# Redesigning a nanobody against a Nudix hydrolase domain protein

The target is a Nudix hydrolase domain-containing protein from the Bacteroidota/Chlorobiota group.

Target sequence: MLSNDSIQHGYPRQTIHAAGGVVTYGQGSKQRLLIMFRRGVWDLPKGKVDPGETWAEAAIREVVEETGIAPPVICESIGLTQHQYHLDGQAIDKTTHWYWMEASLEELGQPQTEEGITELQWVSLREAHSLVGFDNLRLVLDAFGQKKWGDELITP

Starting nanobody, numbered sequentially along the chain: QVQLQESGGGLVMTGGSLRLSCAVSGRTSGLKGAAWFRQAPGKEREFVSGMRFDDGKTYSADSVKDRFTISRDKTKNTVYLQMNSLKPEDTAVYYCAATQMGLERYLSNERFYHYWGQGTQVTVSS

Predicted structure:
């Protein structure tokens, strides 16, 4: 006889999808990447995917919203990163879909201050790699610099 | 890149018709939609009519939806705007634009358009 006292409600792990990218202007040694200062750390533009969007559409939208620049053009998929965290006792699996995108201009932009973004900079790949505040962003930048395009988890 | 070139503008009397054309060339494979916008003197640019390429669905501003029709000829890579029953308030520079964004809310929002033509003048006289 099975005891009903042992039955518990499971909280399924939530999966959240985000998208963003390495936004470039220029070529060769003059190529610059857009980074943003968000809540005390340098970050790449990215955010949660909205209902009905493809990953690529979300990446474009988040760049426009967070930085105020004209919509960048998708060039290649770089891959994805994953991390886990807890919010209000619920396990969250976050998958971020990363794209290389080209901007039409090296704009100053308008940082989305209501989201804690206070500064935008166009920097070299070397500078971006040194400035970003998270190891998984350095993996994204490595994959971009090595032109390792794909739709899979980015690994060292 | 993508290049857009409008043509077909001109002077027309109230009640008349015009057909605008937008030739699309270059690396077009990533495009998901196109639209026409217009800007009258002293006014902000506004959405006129847009099309989603994958299913051909169209969207038009309420002020023109019974008079203007957007269409596309895939073989010529050309987008059209058929304008009927023209009124003086339709006088504007008309711009063709193209985007990699496919959702309706993006098709009506100029902020999300990647490529723009130089515009063609439409003048509707009394």
């Amino acid at each position: 006889m099975l005891s009903n006292d042992s039955i518990q409600h499971g909280y399924p792990r939530q999966t959240i999808h985000a998208a963003g990218g390495v936004v470039t202007y220029g070529q060769g040694s003059k190529q610059r990447l857009l980074i943003m200062f968000r809540r005390g750390v340098w970050d790449l533009p990215k955010g949660k995917v909205d209902p009905g969007e493809t990953w690529a559409e979300a990446a474009i939208r988040e760049v426009v919203e967070e930085t105020g620049i004209a919509p960048p053009v998708i060039c290649e998929s770089i891959g994805l990163t994953q991390h886990q965290y807890h919010l209000d006792g619920q396990a969250i699996d976050k998958t971020t879909h990363w794209y290389w995108m080209e901007a039409s201009l090296e704009e100053l932009g308008q940082p989305q201050t209501e989201e804690g973004i206070t500064e935008l900079q166009w920097v070299s790949l070397r500078e971006a790699h040194s400035l970003v505040g998270f190891d998984n962003l350095r993996l994204v930048l490595d994959a971009f610099g090595q032109k390792k395009w794909g739709d899979e988890l980015i690994t060292p | 890149q993508v290049q857009l070139q409008e043509s077909g503008g001109g002077l027309v009397m109230t009640g008349g018709s015009l057909r605008l054309s937008c030739a699309v060339s270059g690396r077009t494979s990533g495009l998901k939609g196109a639209a026409w916008f217009r800007q009258a003197p002293g006014k902000e640019r506004e959405f006129v009519s847009g099309m989603r390429f994958d299913d051909g669905k169209t969207y038009s501003a309420d002020s023109v939806k019974d008079r203007f029709t957007i269409s596309r000829d895939k073989t010529k890579n050309t987008v059209y705007l058929q304008m009927n029953s023209l009124k003086p308030e339709d006088t504007a520079v008309y711009y063709c634009a193209a985007t990699q964004m496919g959702l309706e809310r993006y098709l009506s929002n100029e902020r999300f358009y990647h490529y723009w033509g130089q515009g063609t003048q439409v003048t509707v006289s009394s």

Every structure and binding effect below is a model's prediction, and none is an experimental result.

## CDR3 along the target's helix and strand

The first mutant of our template, the starting nanobody, is Y106D + Y113H. In CDR3, Y106 lies against the target's E53 and R61 and hydrogen-bonds to both, while Y113 only grazes target P71. The pair is predicted to destabilize the complex severely, and no reliable binding mode emerges. Aspartate lacks tyrosine's reach and would bring negative charge near E53, though the histidine may share the blame.

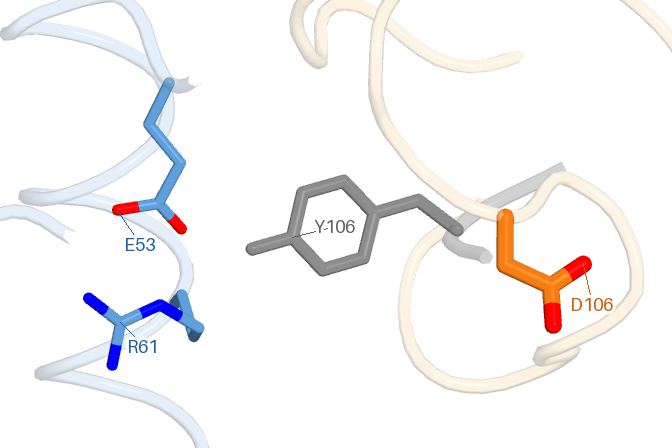
Y106D overlaid on the template's pose by target E53 and R61, with the old side chain gray, the new one orange and target residues blue. Each close-up shows one of several predicted models, with close polar atoms joined by dashes; the text counts only contacts that most of the models share.

Q100W + R111F alters two other CDR3 residues. Q100 rests on target V73 and hydrogen-bonds to the backbone of I74, and R111 both touches target V64 and bonds to its backbone. By the model, this mutant is far less likely to bind, and its position is uncertain. Rigid rings may be poor substitutes for flexible side chains that reach backbone atoms.

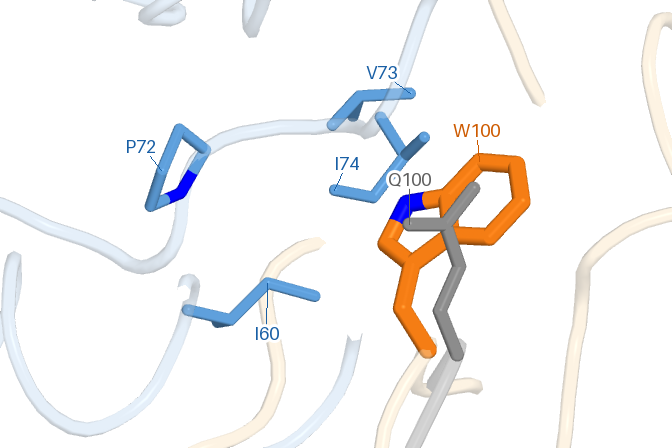
Q100W near target I60, P72, V73 and I74.

Y106G + R111S shrinks the binder's contacts with target E53, R61 and V64. The predicted destabilization is large, with no dependable pose. Glycine has no side chain and serine is short, so much of the contact with the helix probably disappears.

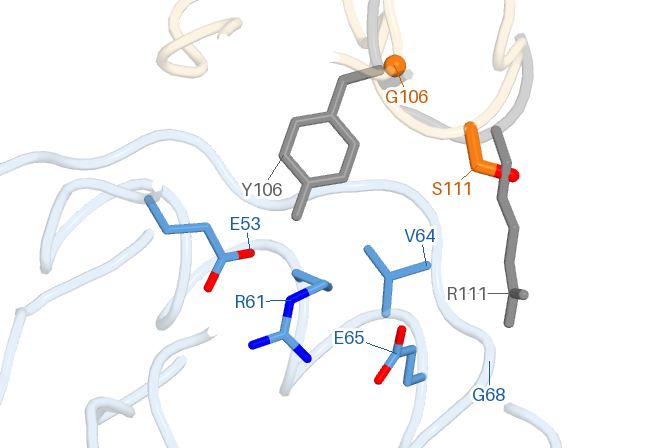
Y106G + R111S overlaid on the template's pose, with target E53, R61, V64, E65 and G68.

In G102A + R111Y, the glycine being replaced makes a backbone hydrogen bond to target E57, and the arginine is again the one on V64. Binding becomes much less likely by the model, which cannot place the nanobody convincingly. Alanine keeps the backbone group that bonds to E57, so losing arginine is a plausible cause, but the two effects cannot be separated.

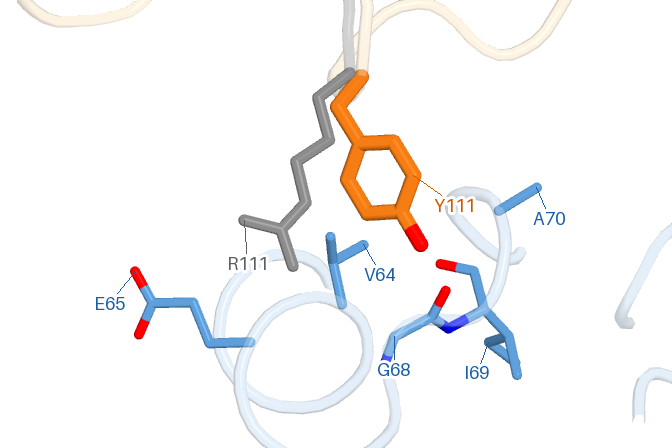
R111Y overlaid on the template's pose, near target V64, E65, G68, I69 and A70.

Q100R + R105I moves a positive charge along CDR3. Q100 meets the target strand at V73 and I74, while R105 forms salt bridges with target D50 and E53 and sits near the like-charged R61. This is predicted to destabilize the complex greatly, leaving no trustworthy pose. Isoleucine offers the acidic loop no polar partner, and arginine may fit the strand less well than glutamine.

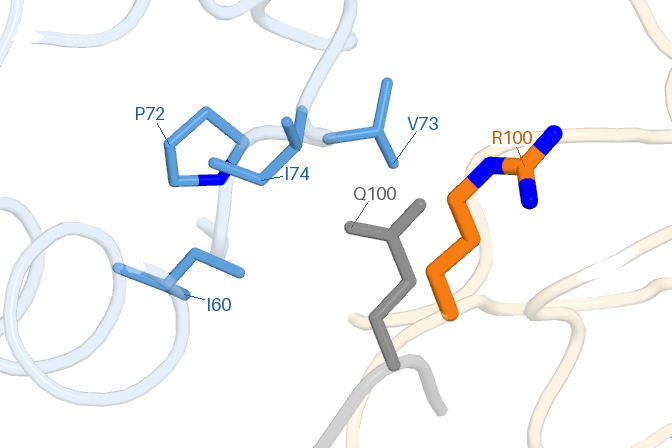
Q100R beside target I60, P72, V73 and I74.

Next comes M101H + H114I. Binder M101 lies across target E57 and I60. H114 contacts target I60, P71 and V73 and hydrogen-bonds to the backbone of P72. The model finds the mutant much less likely to bind and settles on no clear arrangement. Isoleucine's side chain cannot make that hydrogen bond, and histidine may cover I60 less well than pliable methionine.

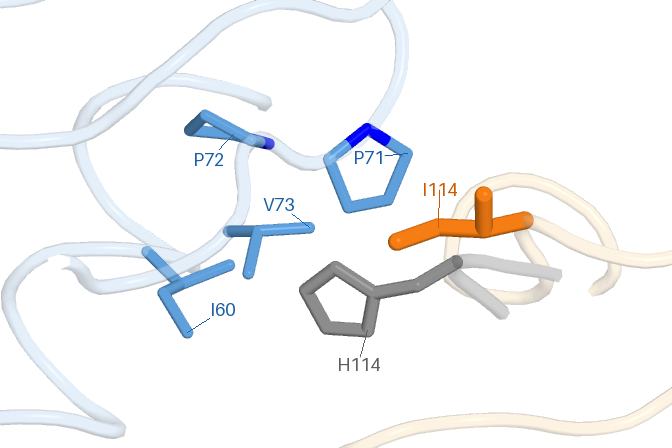
H114I among target I60, P71, P72 and V73.

## Around the target's E53, E57 and V64

Y106N + R111T puts small polar residues where the binder meets target E53, R61 and V64. A steep loss of stability is predicted, and the pose is unresolved. Both replacements can form hydrogen bonds, but they probably fall short of the original partners.

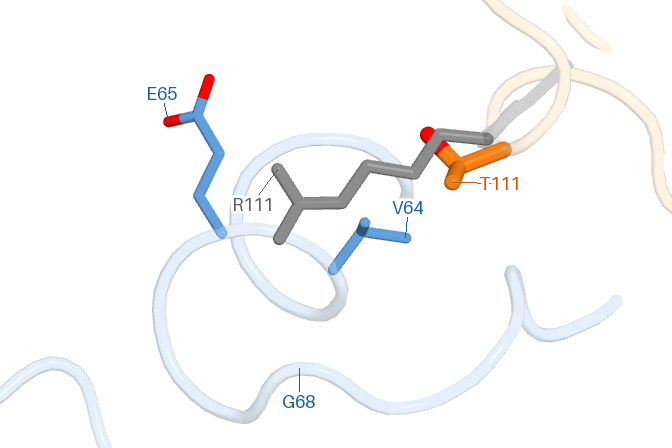
R111T overlaid on the template's pose, near target V64, E65 and G68.

L103F + Y106N changes the leucine that sits against target G52 and E53, along with the tyrosine spanning E53 and R61. This mutant is far less likely to bind, by the model, and has no credible pose. A ring at 103 apparently cannot make up for the one removed at 106, and may itself fit badly.

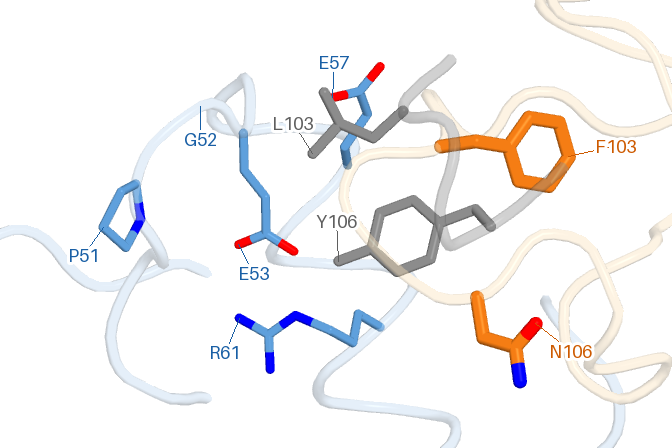
L103F + Y106N with target P51, G52, E53, E57 and R61.

L103I + R111E branches the side chain next to target G52 and E53 and reverses the charge next to V64. It is predicted to destabilize the complex sharply, again without a reliable placement. Glutamate cannot donate a hydrogen bond to V64's backbone and may be repelled by nearby target E65, although even the modest leucine swap could contribute.

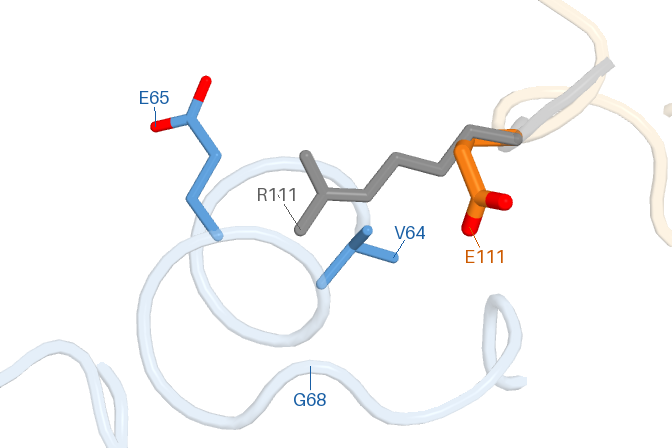
R111E overlaid on the template's pose, near target V64, E65 and G68.

D54E + G102S combines a CDR2 position that has no steady target contact with the glycine whose backbone bonds to target E57. Together they are predicted to stabilize the complex, and this mutant becomes the template. S102 keeps the backbone bond and adds a side-chain hydrogen bond to E57, while binder E54 stays out of contact and R105 loses its salt bridge to E53. A small hydroxyl suits a carboxylate partner, making serine the likelier source of the gain, though it is not tested alone.

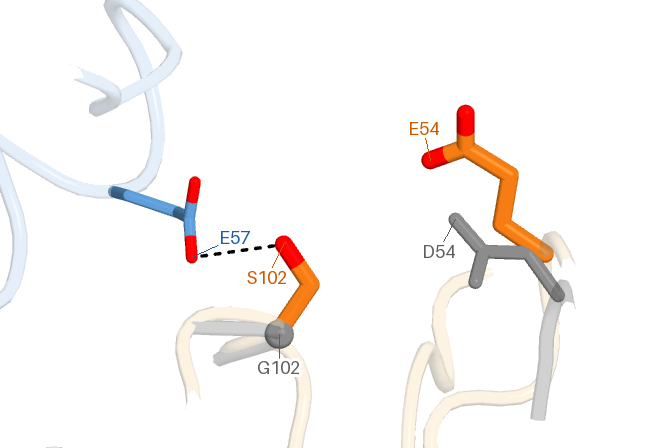
D54E + G102S, shown with target E57.

L103N + R105W replaces the leucine on target G52 and E53 and an arginine that now only brushes D50, P51 and E53. The model rates binding as far less likely than for the new template. N103 makes a backbone hydrogen bond to target E57 but gives up leucine's contacts, and W105 finds no lasting partner. The likely cost is a looser hold on the target's loop.

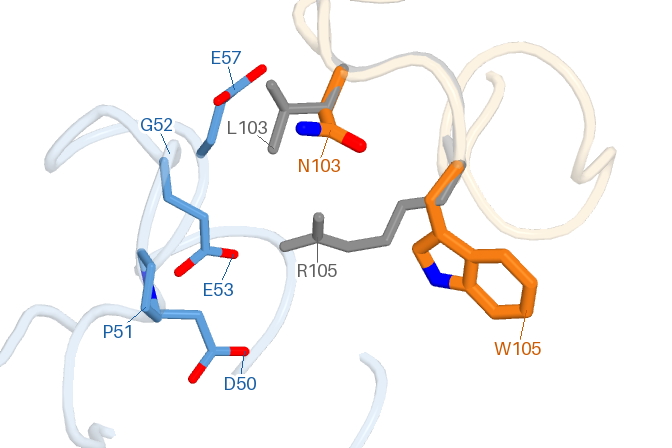
L103N + R105W with target D50, P51, G52, E53 and E57.

L103R + Y106F adds charge beside target G52 and E53 and removes the hydroxyl that bonds to E53 and R61. The predicted complex is much less stable. The nanobody adopts a different pose, with R103 forming a salt bridge to target E114 and F106 lying against V64 and E65. The hydroxyl may help fix the original orientation, or the new arginine may draw the loop elsewhere.

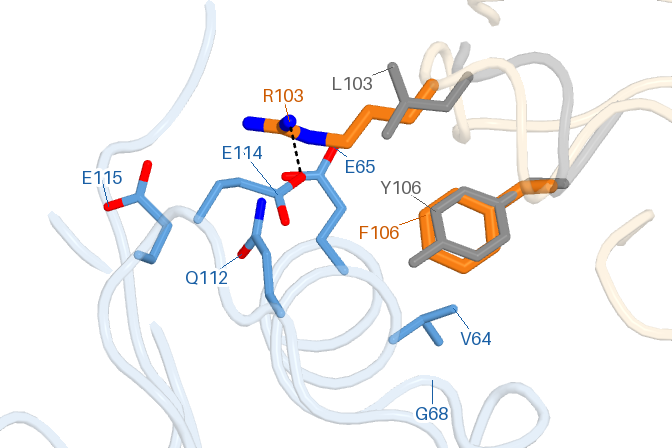
L103R + Y106F, with the old binder overlaid on the new pose, near target V64, E65, G68, Q112, E114 and E115.

L103Y + R111V enlarges the residue on target G52 and E53 and shortens the one on V64. By the model, the chance of binding drops substantially. Y103 still touches G52 and gains a hydrogen bond to the backbone of target P51, but V111 only skims V64 and P71. One new bond seems not to offset the contacts given up at E53 and V64.

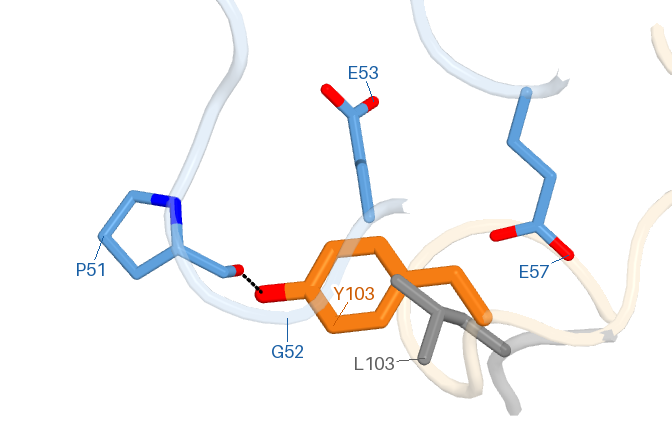
L103Y beside target P51, G52, E53 and E57.

## The interface rim and the patch around target P71

F53W + Y113I involves a CDR2 residue with no steady target contact and the CDR3 tyrosine that grazes target P71. This mutant is more likely to bind, by the model, and takes over as the template. W53 remains out of contact and I113 still only brushes P71, while binder R105 gains a hydrogen bond to the backbone of target P51. The changed residues' own contacts do not explain the gain, which may come from a shift in loop shape.

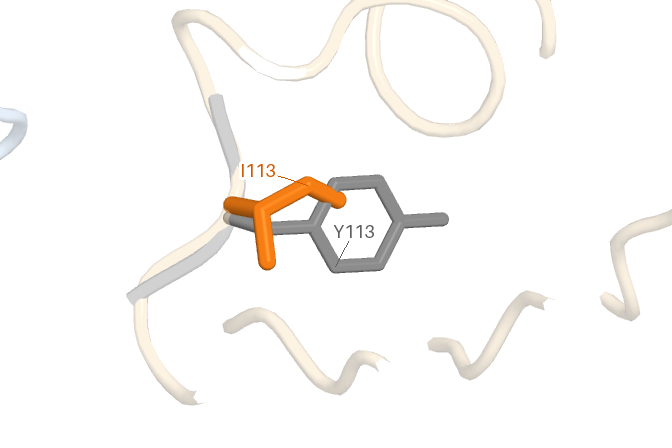
Y113I, with no target residue close enough to be drawn.

A34S + F112Y + H114Q spans two loops. A34 in CDR1 has no steady target contact, F112 lies against target R61 and V64, and H114 touches I60, P71 and V73 while bonding to the backbone of P72. The trio is predicted to stabilize the complex and is carried forward. S34 stays clear of the target, Y112 keeps both contacts, and Q114 keeps all but I60. Binder Y106 also lies more closely against E53. These changes may fine-tune the fit while preserving the ring and the hydrogen bond, but none can be credited individually.

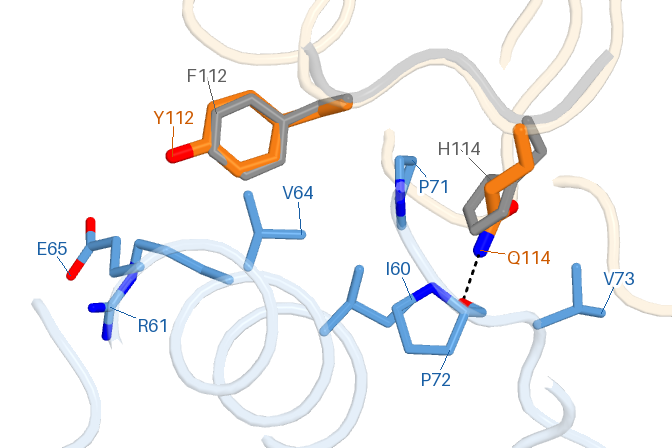
F112Y + H114Q with target I60, R61, V64, E65, P71, P72 and V73.

M101Y + R105Y + Q114F introduces three rings. In the template, M101 covers target E57 and I60, R105 bonds to the backbone of P51, and Q114 bonds to that of P72 while touching P71 and V73. Heavy destabilization is predicted, with no convincing pose. Phenylalanine cannot reproduce glutamine's hydrogen bond, and the combined bulk may crowd the interface.

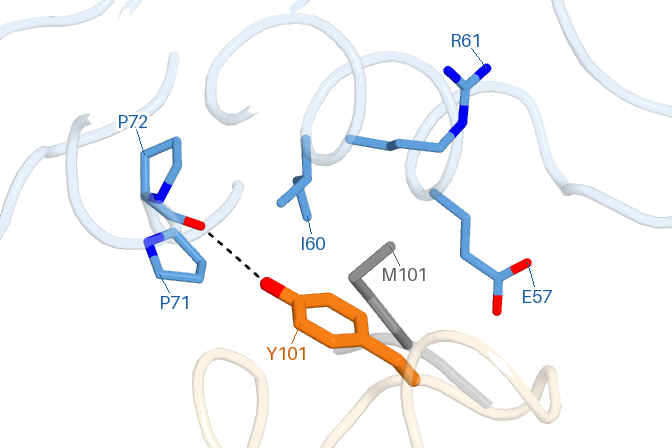
M101Y near target E57, I60, R61, P71 and P72.

## What this target wants from a binder

The best design carries A34S + F53W + D54E + G102S + F112Y + Y113I + H114Q. Its interface is confidently modelled, and it is predicted to be far more likely to bind than the starting nanobody.

Final sequence: QVQLQESGGGLVMTGGSLRLSCAVSGRTSGLKGSAWFRQAPGKEREFVSGMRWEDGKTYSADSVKDRFTISRDKTKNTVYLQMNSLKPEDTAVYYCAATQMSLERYLSNERYIQYWGQGTQVTVSS

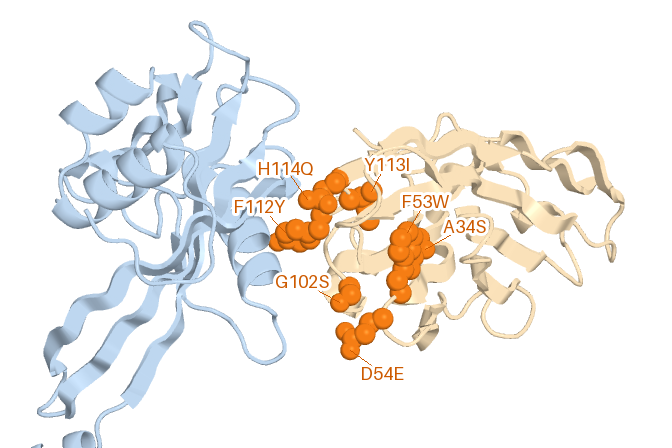
The whole final complex, with the target pale blue, the binder pale orange and the side chains that differ from the start as orange spheres.

CDR3 carries the interface. On the target's helix, the predictions favor a flexible, hydrophobic M101 over E57 and I60, a small hydrogen-bonding S102 at E57, a long R111 against V64, and an aromatic residue at 112 over R61 and V64. Near the acidic loop, they favor leucine at 103 against E53 and E57, arginine at 105 reaching the backbone of P51, and tyrosine at 106 with both its ring and its hydroxyl engaging E53 and R61.

Around the target's strand, the model favors side chains that touch nonpolar surface while hydrogen-bonding to backbone: Q100 at V73 and I74, and Q114 at P71, P72 and V73. Binder Y115 adds contact with V73.

The predictions argue against replacing L103, Y106 or R111, putting hydrophobic residues at 105 or 114, and adding bulk at 100 or 101. Every mutant combines changes, so these preferences are inferences. The favored mutants leave the main contacts largely intact, refining them with modest changes and varying residues at or beyond the rim.